Designing a Minibinder for a PilZ Domain

An exposed phenylalanine sits on a strand of our target, a PilZ domain-containing protein from Methylobacterium, and two helices of a 68-residue minibinder gather around its ring.

Target sequence: MHEKRSSVRYAATGFALIKPEFGLHISCTVINRSDGGARLKVLSVLGVPDEFLLVVDAETKRARVAWRSPNELGVAFTLGGDTAADTIPQ

Starting binder: SEREFFREALEVFAEEAGVSPEVRERMFRALEEGDYEELKRLVEENFKKVYDEDQVRAMLDFIDRLAQ

Structure prediction before any mutation:
């Protein structure tokens, strides 16, 4: 038996943008992600709002912060920010 | 596109890192001209002071994908 992937689900390395409803966009790195959420690394969690859009690759998801540490965020993906199939032409 | 996404991200990263306007312009010029070697050099020189190695590596890996 071997250990699970160190308690993180998808070991994806890539950067993304946090797009709050208001204010400046914030850089982050996706440490891992799953169907329901993601673990993000940021320069600082100060000033990151509790809800935002997370943009990675060609996908935008609405996210809510579940926990914070000095340089990391755990987020849960919420409904309403799903795939392009539900999106009105922009 | 990945290039437009990176351009957007680069502006945010540069703002957070507090790089000078001159360095920002050199970074964006390198991106626009497809000078990915210069872009990677600028990222390493200016972002390693602020971001950790994993974050810088993620940016460098993305640039390598743009160069493909």
């Amino acid at each position: 038996m071997h250990e699970k992937r160190s308690s993180v689900r998808y070991a994806a390395t890539g950067f993304a943008l946090i797009k709050p409803e208001f204010g400046l966009h914030i850089s982050c790195t996706v440490i891992n992600r799953s169907d329901g959420g993601a673990r993000l690394k940021v320069l600082s969690v100060l000033g990151v709002p509790d809800e935002f859009l997370l943009v990675v690759d060609a996908e935008t998801k609405r996210a809510r912060v579940a926990w914070r540490s000095p340089n990391e965020l755990g987020v849960a993906f919420t409904l309403g920010g799903d795939t392009a199939a539900d999106t009105i032409p922009q | 596109s990945e290039r437009e996404f990176f351009r957007e991200a680069l502006e945010v990263f540069a703002e957070e890192a507090g790089v000078s306007p001159e360095v920002r312009e050199r970074m964006f010029r390198a991106l626009e001209e497809g000078d990915y070697e210069e872009l990677k050099r600028l990222v390493e020189e200016n972002f390693k002071k602020v971001y950790d190695e994993d974050q810088v590596r993620a940016m460098l890996d993305f640039i390598d994908r743009l160069a493909q």

That ring is target F15. The binder's first helix covers it and reaches target L17 and S27, a loop meets target K41 and L43, and the fourth helix returns to F15. Every structure and effect on binding here is a computer prediction, not a measurement. Each round alters the parent, meaning the best design so far.

1. Q: Binder F6 and F62 rest on target F15, E8 touches target L17 and pairs with K19, and Q55 grazes target T29, K41 and L43. Would you rate F6Y+E8Y+Q55D+F62L positive, negative or null for affinity?

A: Negative, by prediction, so the parent stays. Binder Y8 and D55 hydrogen-bond to target H25 and T29 respectively, and L62 still meets F15, but Y6 leaves that ring and the K19 salt bridge disappears. These losses may outweigh the new bonds, though no single change can be blamed.

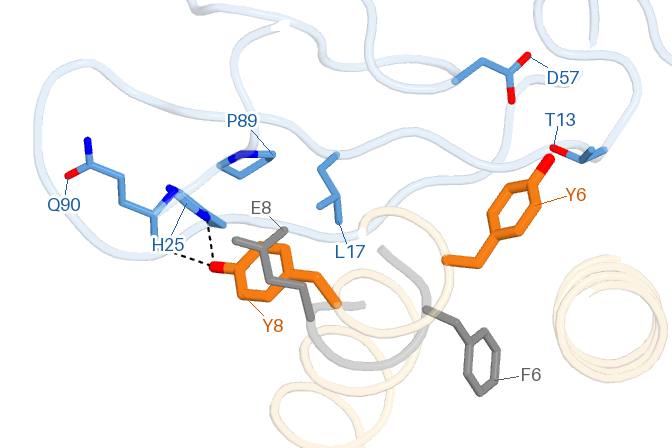
E8Y and F6Y near target L17, H25 and D57, with the parent overlaid on the new pose, old side chains gray, new ones orange and target residues blue. These views use one predicted model apiece and draw its polar contacts as dashes; some don't hold up in repeat predictions, and the text doesn't count them.

2. Q: Binder F28, in the second helix, has no lasting contact with the target. Is the F28L variant predicted to be the better binder?

A: No, predicted comparable, and the parent is retained. Leucine makes no contact either, which may explain the indifference. Elsewhere, binder E2 comes close to the similarly charged target D57.

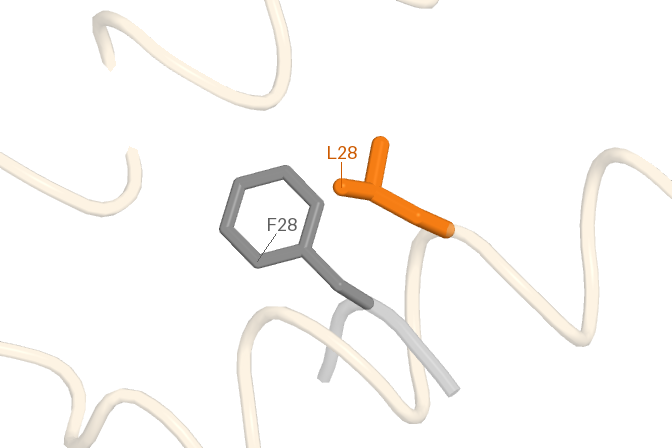
F28L, with no target residue near enough to draw.

3. Q: Binder A58, in the fourth helix, lies against target G14, while nearby D61 and the second helix's E22 and R24 have no steady target partner. Does E22R+R24M+A58N+D61N make this binder stickier?

A: Yes, stickier as modelled, and all four changes carry forward. N58 only brushes target T13, G14, F15 and T29, and the others remain out of contact, so the interface offers no clear explanation.

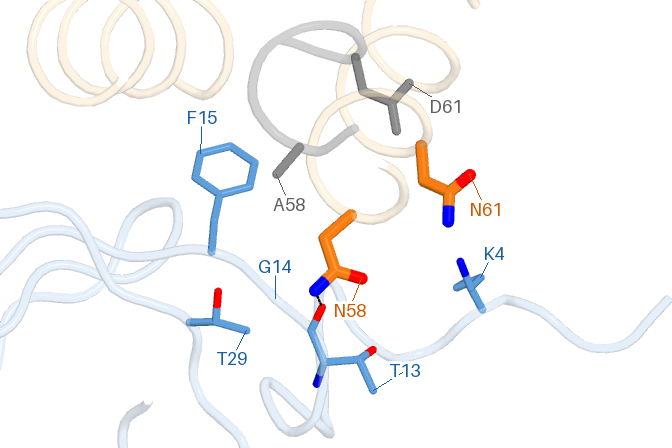
A58N and D61N beside target T13, G14, F15 and T29.

4. Q: Binder M59, in the fourth helix, presses against target F15. What is the likely effect of M59I?

A: A large predicted loss in binding, so methionine stays. I59 loses touch with the ring, and binder Q55 loses its hydrogen bond to target T29. In this parent, the shorter, branched side chain seems to seat the helix less well.

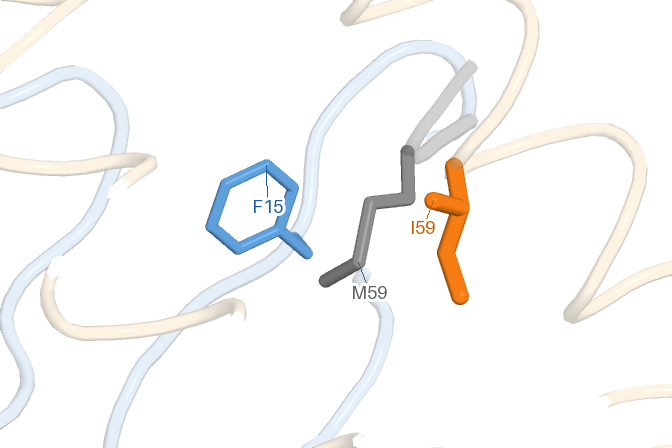
M59I beside target F15.

5. Q: Binder E2, at the start of the first helix, holds no steady target contact. Is binding increased, decreased or unchanged by E2P?

A: Increased, in the prediction, and P2 joins the parent. Proline skims target D57, while binder R65 gives up a salt bridge to that residue. Removing a negative charge near D57 may help, as may proline's suitability for starting helices.

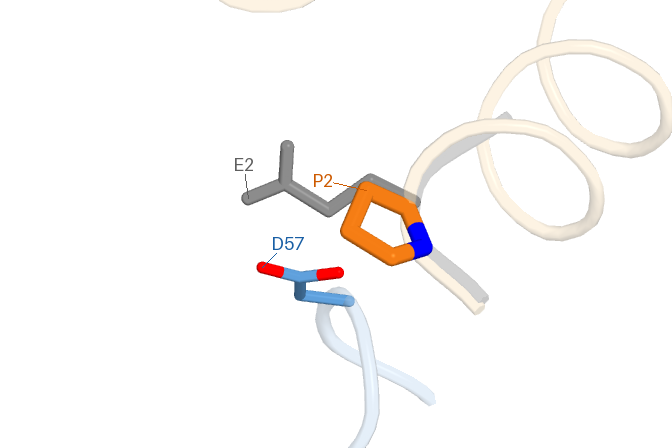
E2P beside target D57.

6. Q: Binder Y51, in the loop, leans on target L43. Does Y51L give a better, worse or equivalent binder?

A: A far worse one, as computed, and it is dropped. The binder can no longer be placed reliably on the target. Leucine is hydrophobic too, so tyrosine's size, ring or hydroxyl probably matters.

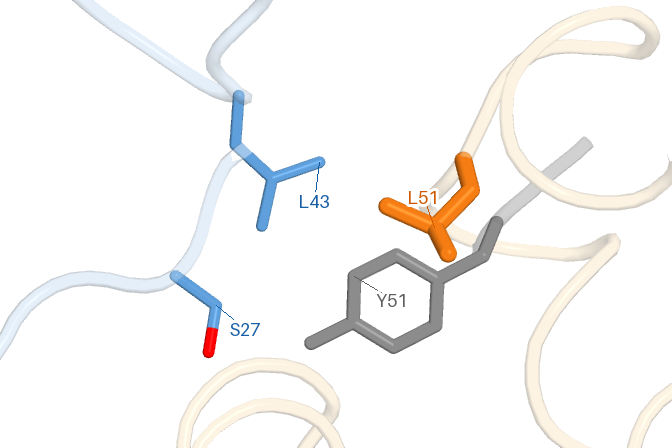
Y51L with target S27 and L43.

7. Q: Binder E8 pairs with target K19, F13 covers target F15 and S27, E16 hydrogen-bonds to S27's backbone and side chain, and Y51 meets target L43. Is E8Q+F13N+E16R+Y51F positive, negative or null for affinity?

A: Strongly negative, by prediction, and the parent stands. No dependable binding arrangement emerges. Removing a salt-bridging charge, an aromatic ring and a hydrogen-bond acceptor together is plausibly too much, but we cannot separate the four changes.

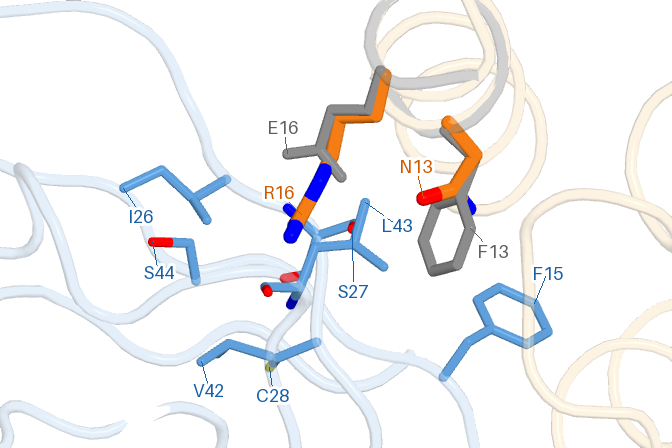
E16R and F13N overlaid on the parent's pose, near target F15, S27 and L43.

8. Q: Binder V12, in the first helix, nestles among target L17, H25, I26 and S27. Is V12Y predicted to bind better?

A: No, predicted much worse, so valine remains. The variant's position on the target becomes uncertain, suggesting that a space suited to valine cannot hold tyrosine's bulk.

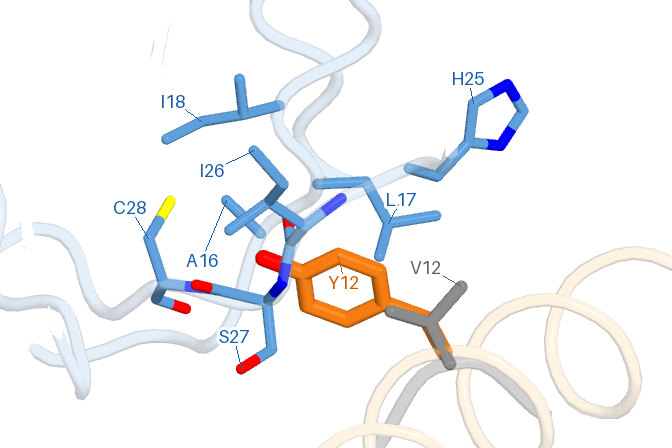
V12Y overlaid on the parent's pose, near target L17, H25, I26 and S27.

9. Q: Return to binder Y51 and its contact with target L43. Does Y51K make the binder stickier?

A: No, far less sticky as modelled, and we keep tyrosine. K51 hydrogen-bonds to target S27 and binder F5 gains target L17, but binder V50 leaves L43 and M59 leaves target F15. A flexible, charged chain apparently cannot replace the support tyrosine provides.

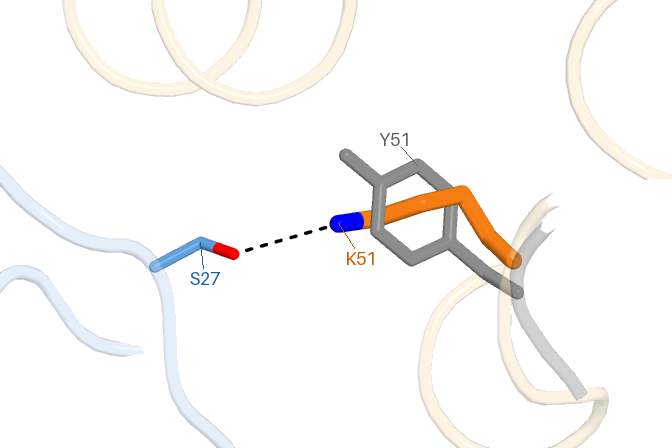
Y51K beside target S27, with the parent overlaid on the new pose.

10. Q: Binder Q55, in the fourth helix, hydrogen-bonds to target T29. What should we expect from Q55F?

A: No real change in predicted binding, so Q55 stays. F55 lies against target F15, C28 and T29, and binder F5 gains target L17, but binder M59 loses F15. The new packing may simply offset that loss and the missing hydrogen bond.

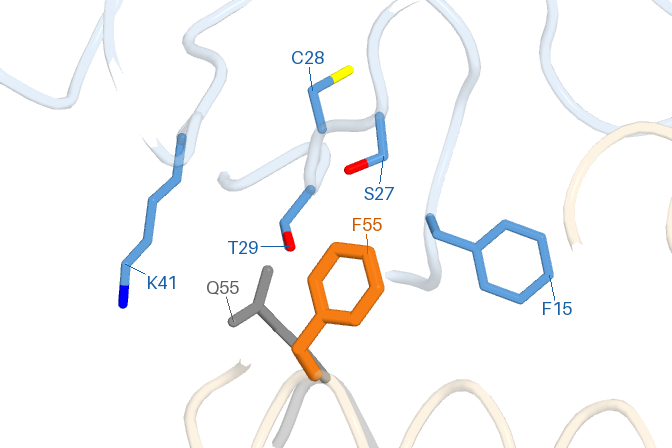
Q55F among target F15, C28 and T29.

11. Q: Binder M59 still rests on target F15, in a parent that now carries P2. Does M59I leave binding increased, decreased or unchanged?

A: Increased, as computed, and I59 is adopted. This time isoleucine reaches F15, binder F5 gains target L17, and binder N58 hydrogen-bonds to the backbone of target G14. Only E2P distinguishes this parent from that of round 4, so proline may shift the binder's seating enough for isoleucine to fit. The same change can fare differently in another background.

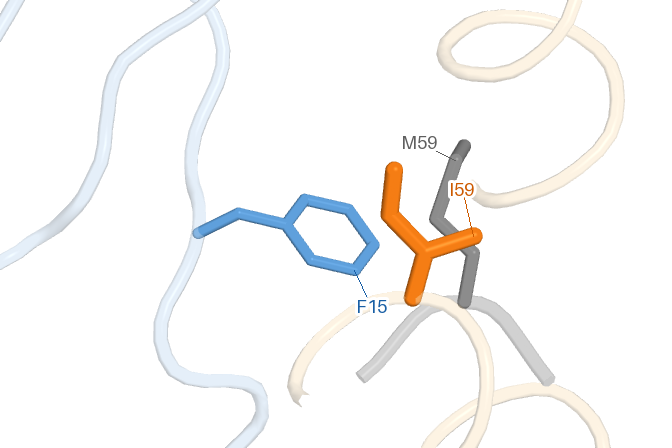
M59I beside target F15.

12. Q: Binder P2 skims target D57, F6 touches target F15, F28 has no target partner, and N58 bonds to target G14. Is P2E+F6M+F28L+N58A better, worse or equivalent?

A: A far worse binder, by prediction, and it is set aside. M6 keeps F15 and A58 touches G14, but without the hydrogen bond. E2 makes no contact, binder F5 loses target V56, and binder Q55 gains target K41. The missing bond may contribute, as may combining E2 with I59 again, though neither is isolated here.

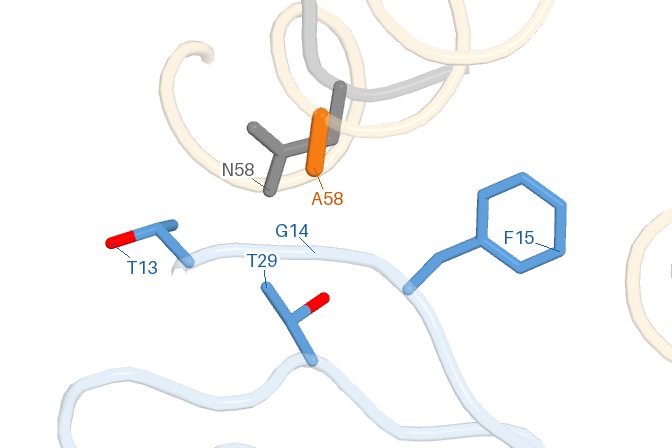
N58A beside target T13, G14, F15 and T29.

13. Q: Binder F47 sits in the loop without a steady target contact. Would you call F47Y positive, negative or null for affinity?

A: Strongly negative in the prediction, so F47 stays. Y47 makes no contact either, yet binder N58 loses its bond to target G14. Perhaps the added hydroxyl disturbs the binder's own packing and shifts the fourth helix.

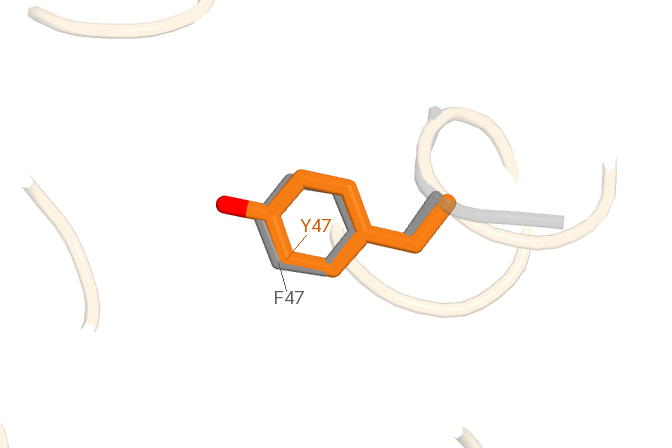
F47Y, with no target residue close enough to show.

14. Q: Binder A9 and V12 both touch target L17, E16 bonds to target S27, and R57, in the fourth helix, has no target partner. Is A9M+V12L+E16Q+R57E predicted to be the better binder?

A: No, predicted far worse, and the parent is kept. The modelled complex is too uncertain to read contacts from. Larger residues at 9 and 12 may crowd the target's strands, and glutamine may hold S27 less well, but the causes are entangled.

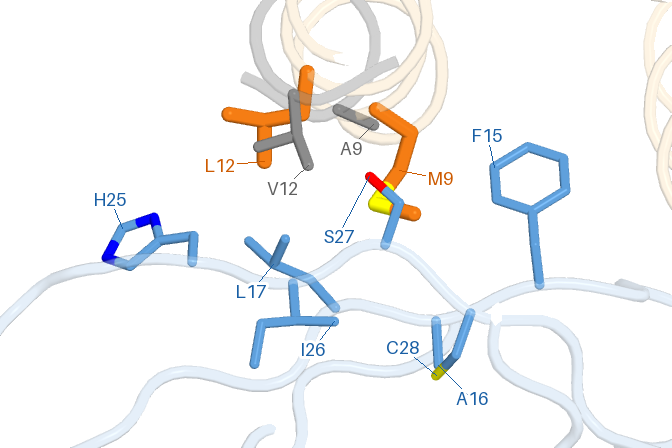
A9M and V12L with target F15, L17, H25 and S27.

15. Q: Binder K49, in the loop, does not engage the target. Does K49R make the binder stickier?

A: No, about equally sticky as modelled, and lysine remains. Arginine keeps the positive charge and also finds no partner, presumably leaving the interface undisturbed.

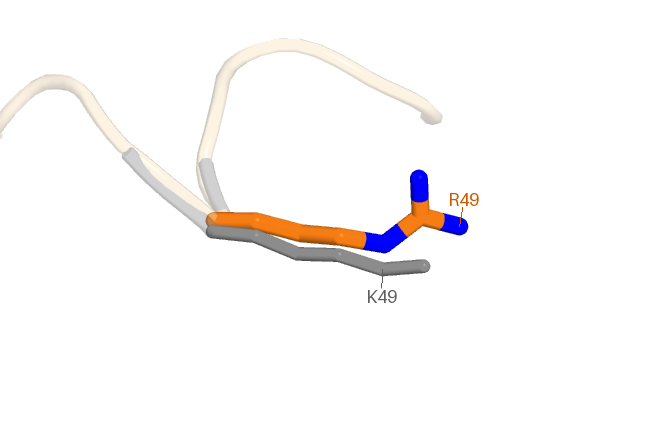
K49R, with no target residue within drawing range.

16. Q: Binder A14 lies in the first helix with no steady target contact. What is the likely effect of A14N?

A: A predicted gain in binding, and N14 is kept. Asparagine does not engage the target either, so the contacts leave this gain unexplained.

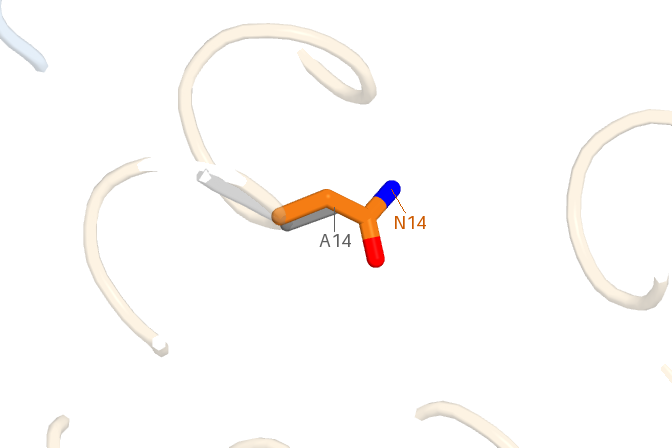
A14N, with no target residue near enough to show.

The best design overall carries E2P+A14N+E22R+R24M+A58N+M59I+D61N. It is predicted to bind far better than the start, with a confidently modelled interface.

Final binder: SPREFFREALEVFNEEAGVSPRVMERMFRALEEGDYEELKRLVEENFKKVYDEDQVRNILNFIDRLAQ

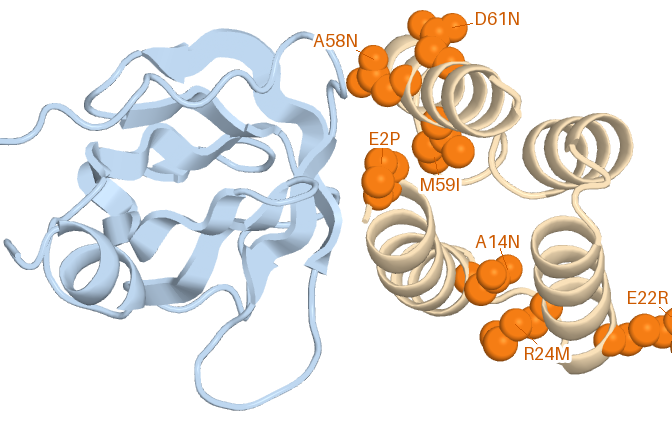
The final complex, with the target pale blue, the binder pale orange and side chains that differ from the start as orange spheres.

So what does this target want? The predictions favor a hydrophobic collar around target F15, built from binder F5, F6, A9, F13, I59 and F62, with compact A9 and V12 against target L17. In the loop, they favor binder V50 and Y51 on target L43. Polar residues line the edges: binder E8 and D52 pair with target K19 and K41 respectively, while binder E16 hydrogen-bonds to target S27, Q55 to C28 and T29, N58 to G14, and R65 to A12. Isoleucine at binder position 59 is favored only in designs that also carry P2.

The predictions argue against bulk at binder position 12, leucine or lysine at 51, and stripping several first-helix contacts at once. They also favor leaving binder F47 alone, even though it makes no steady contact with the target.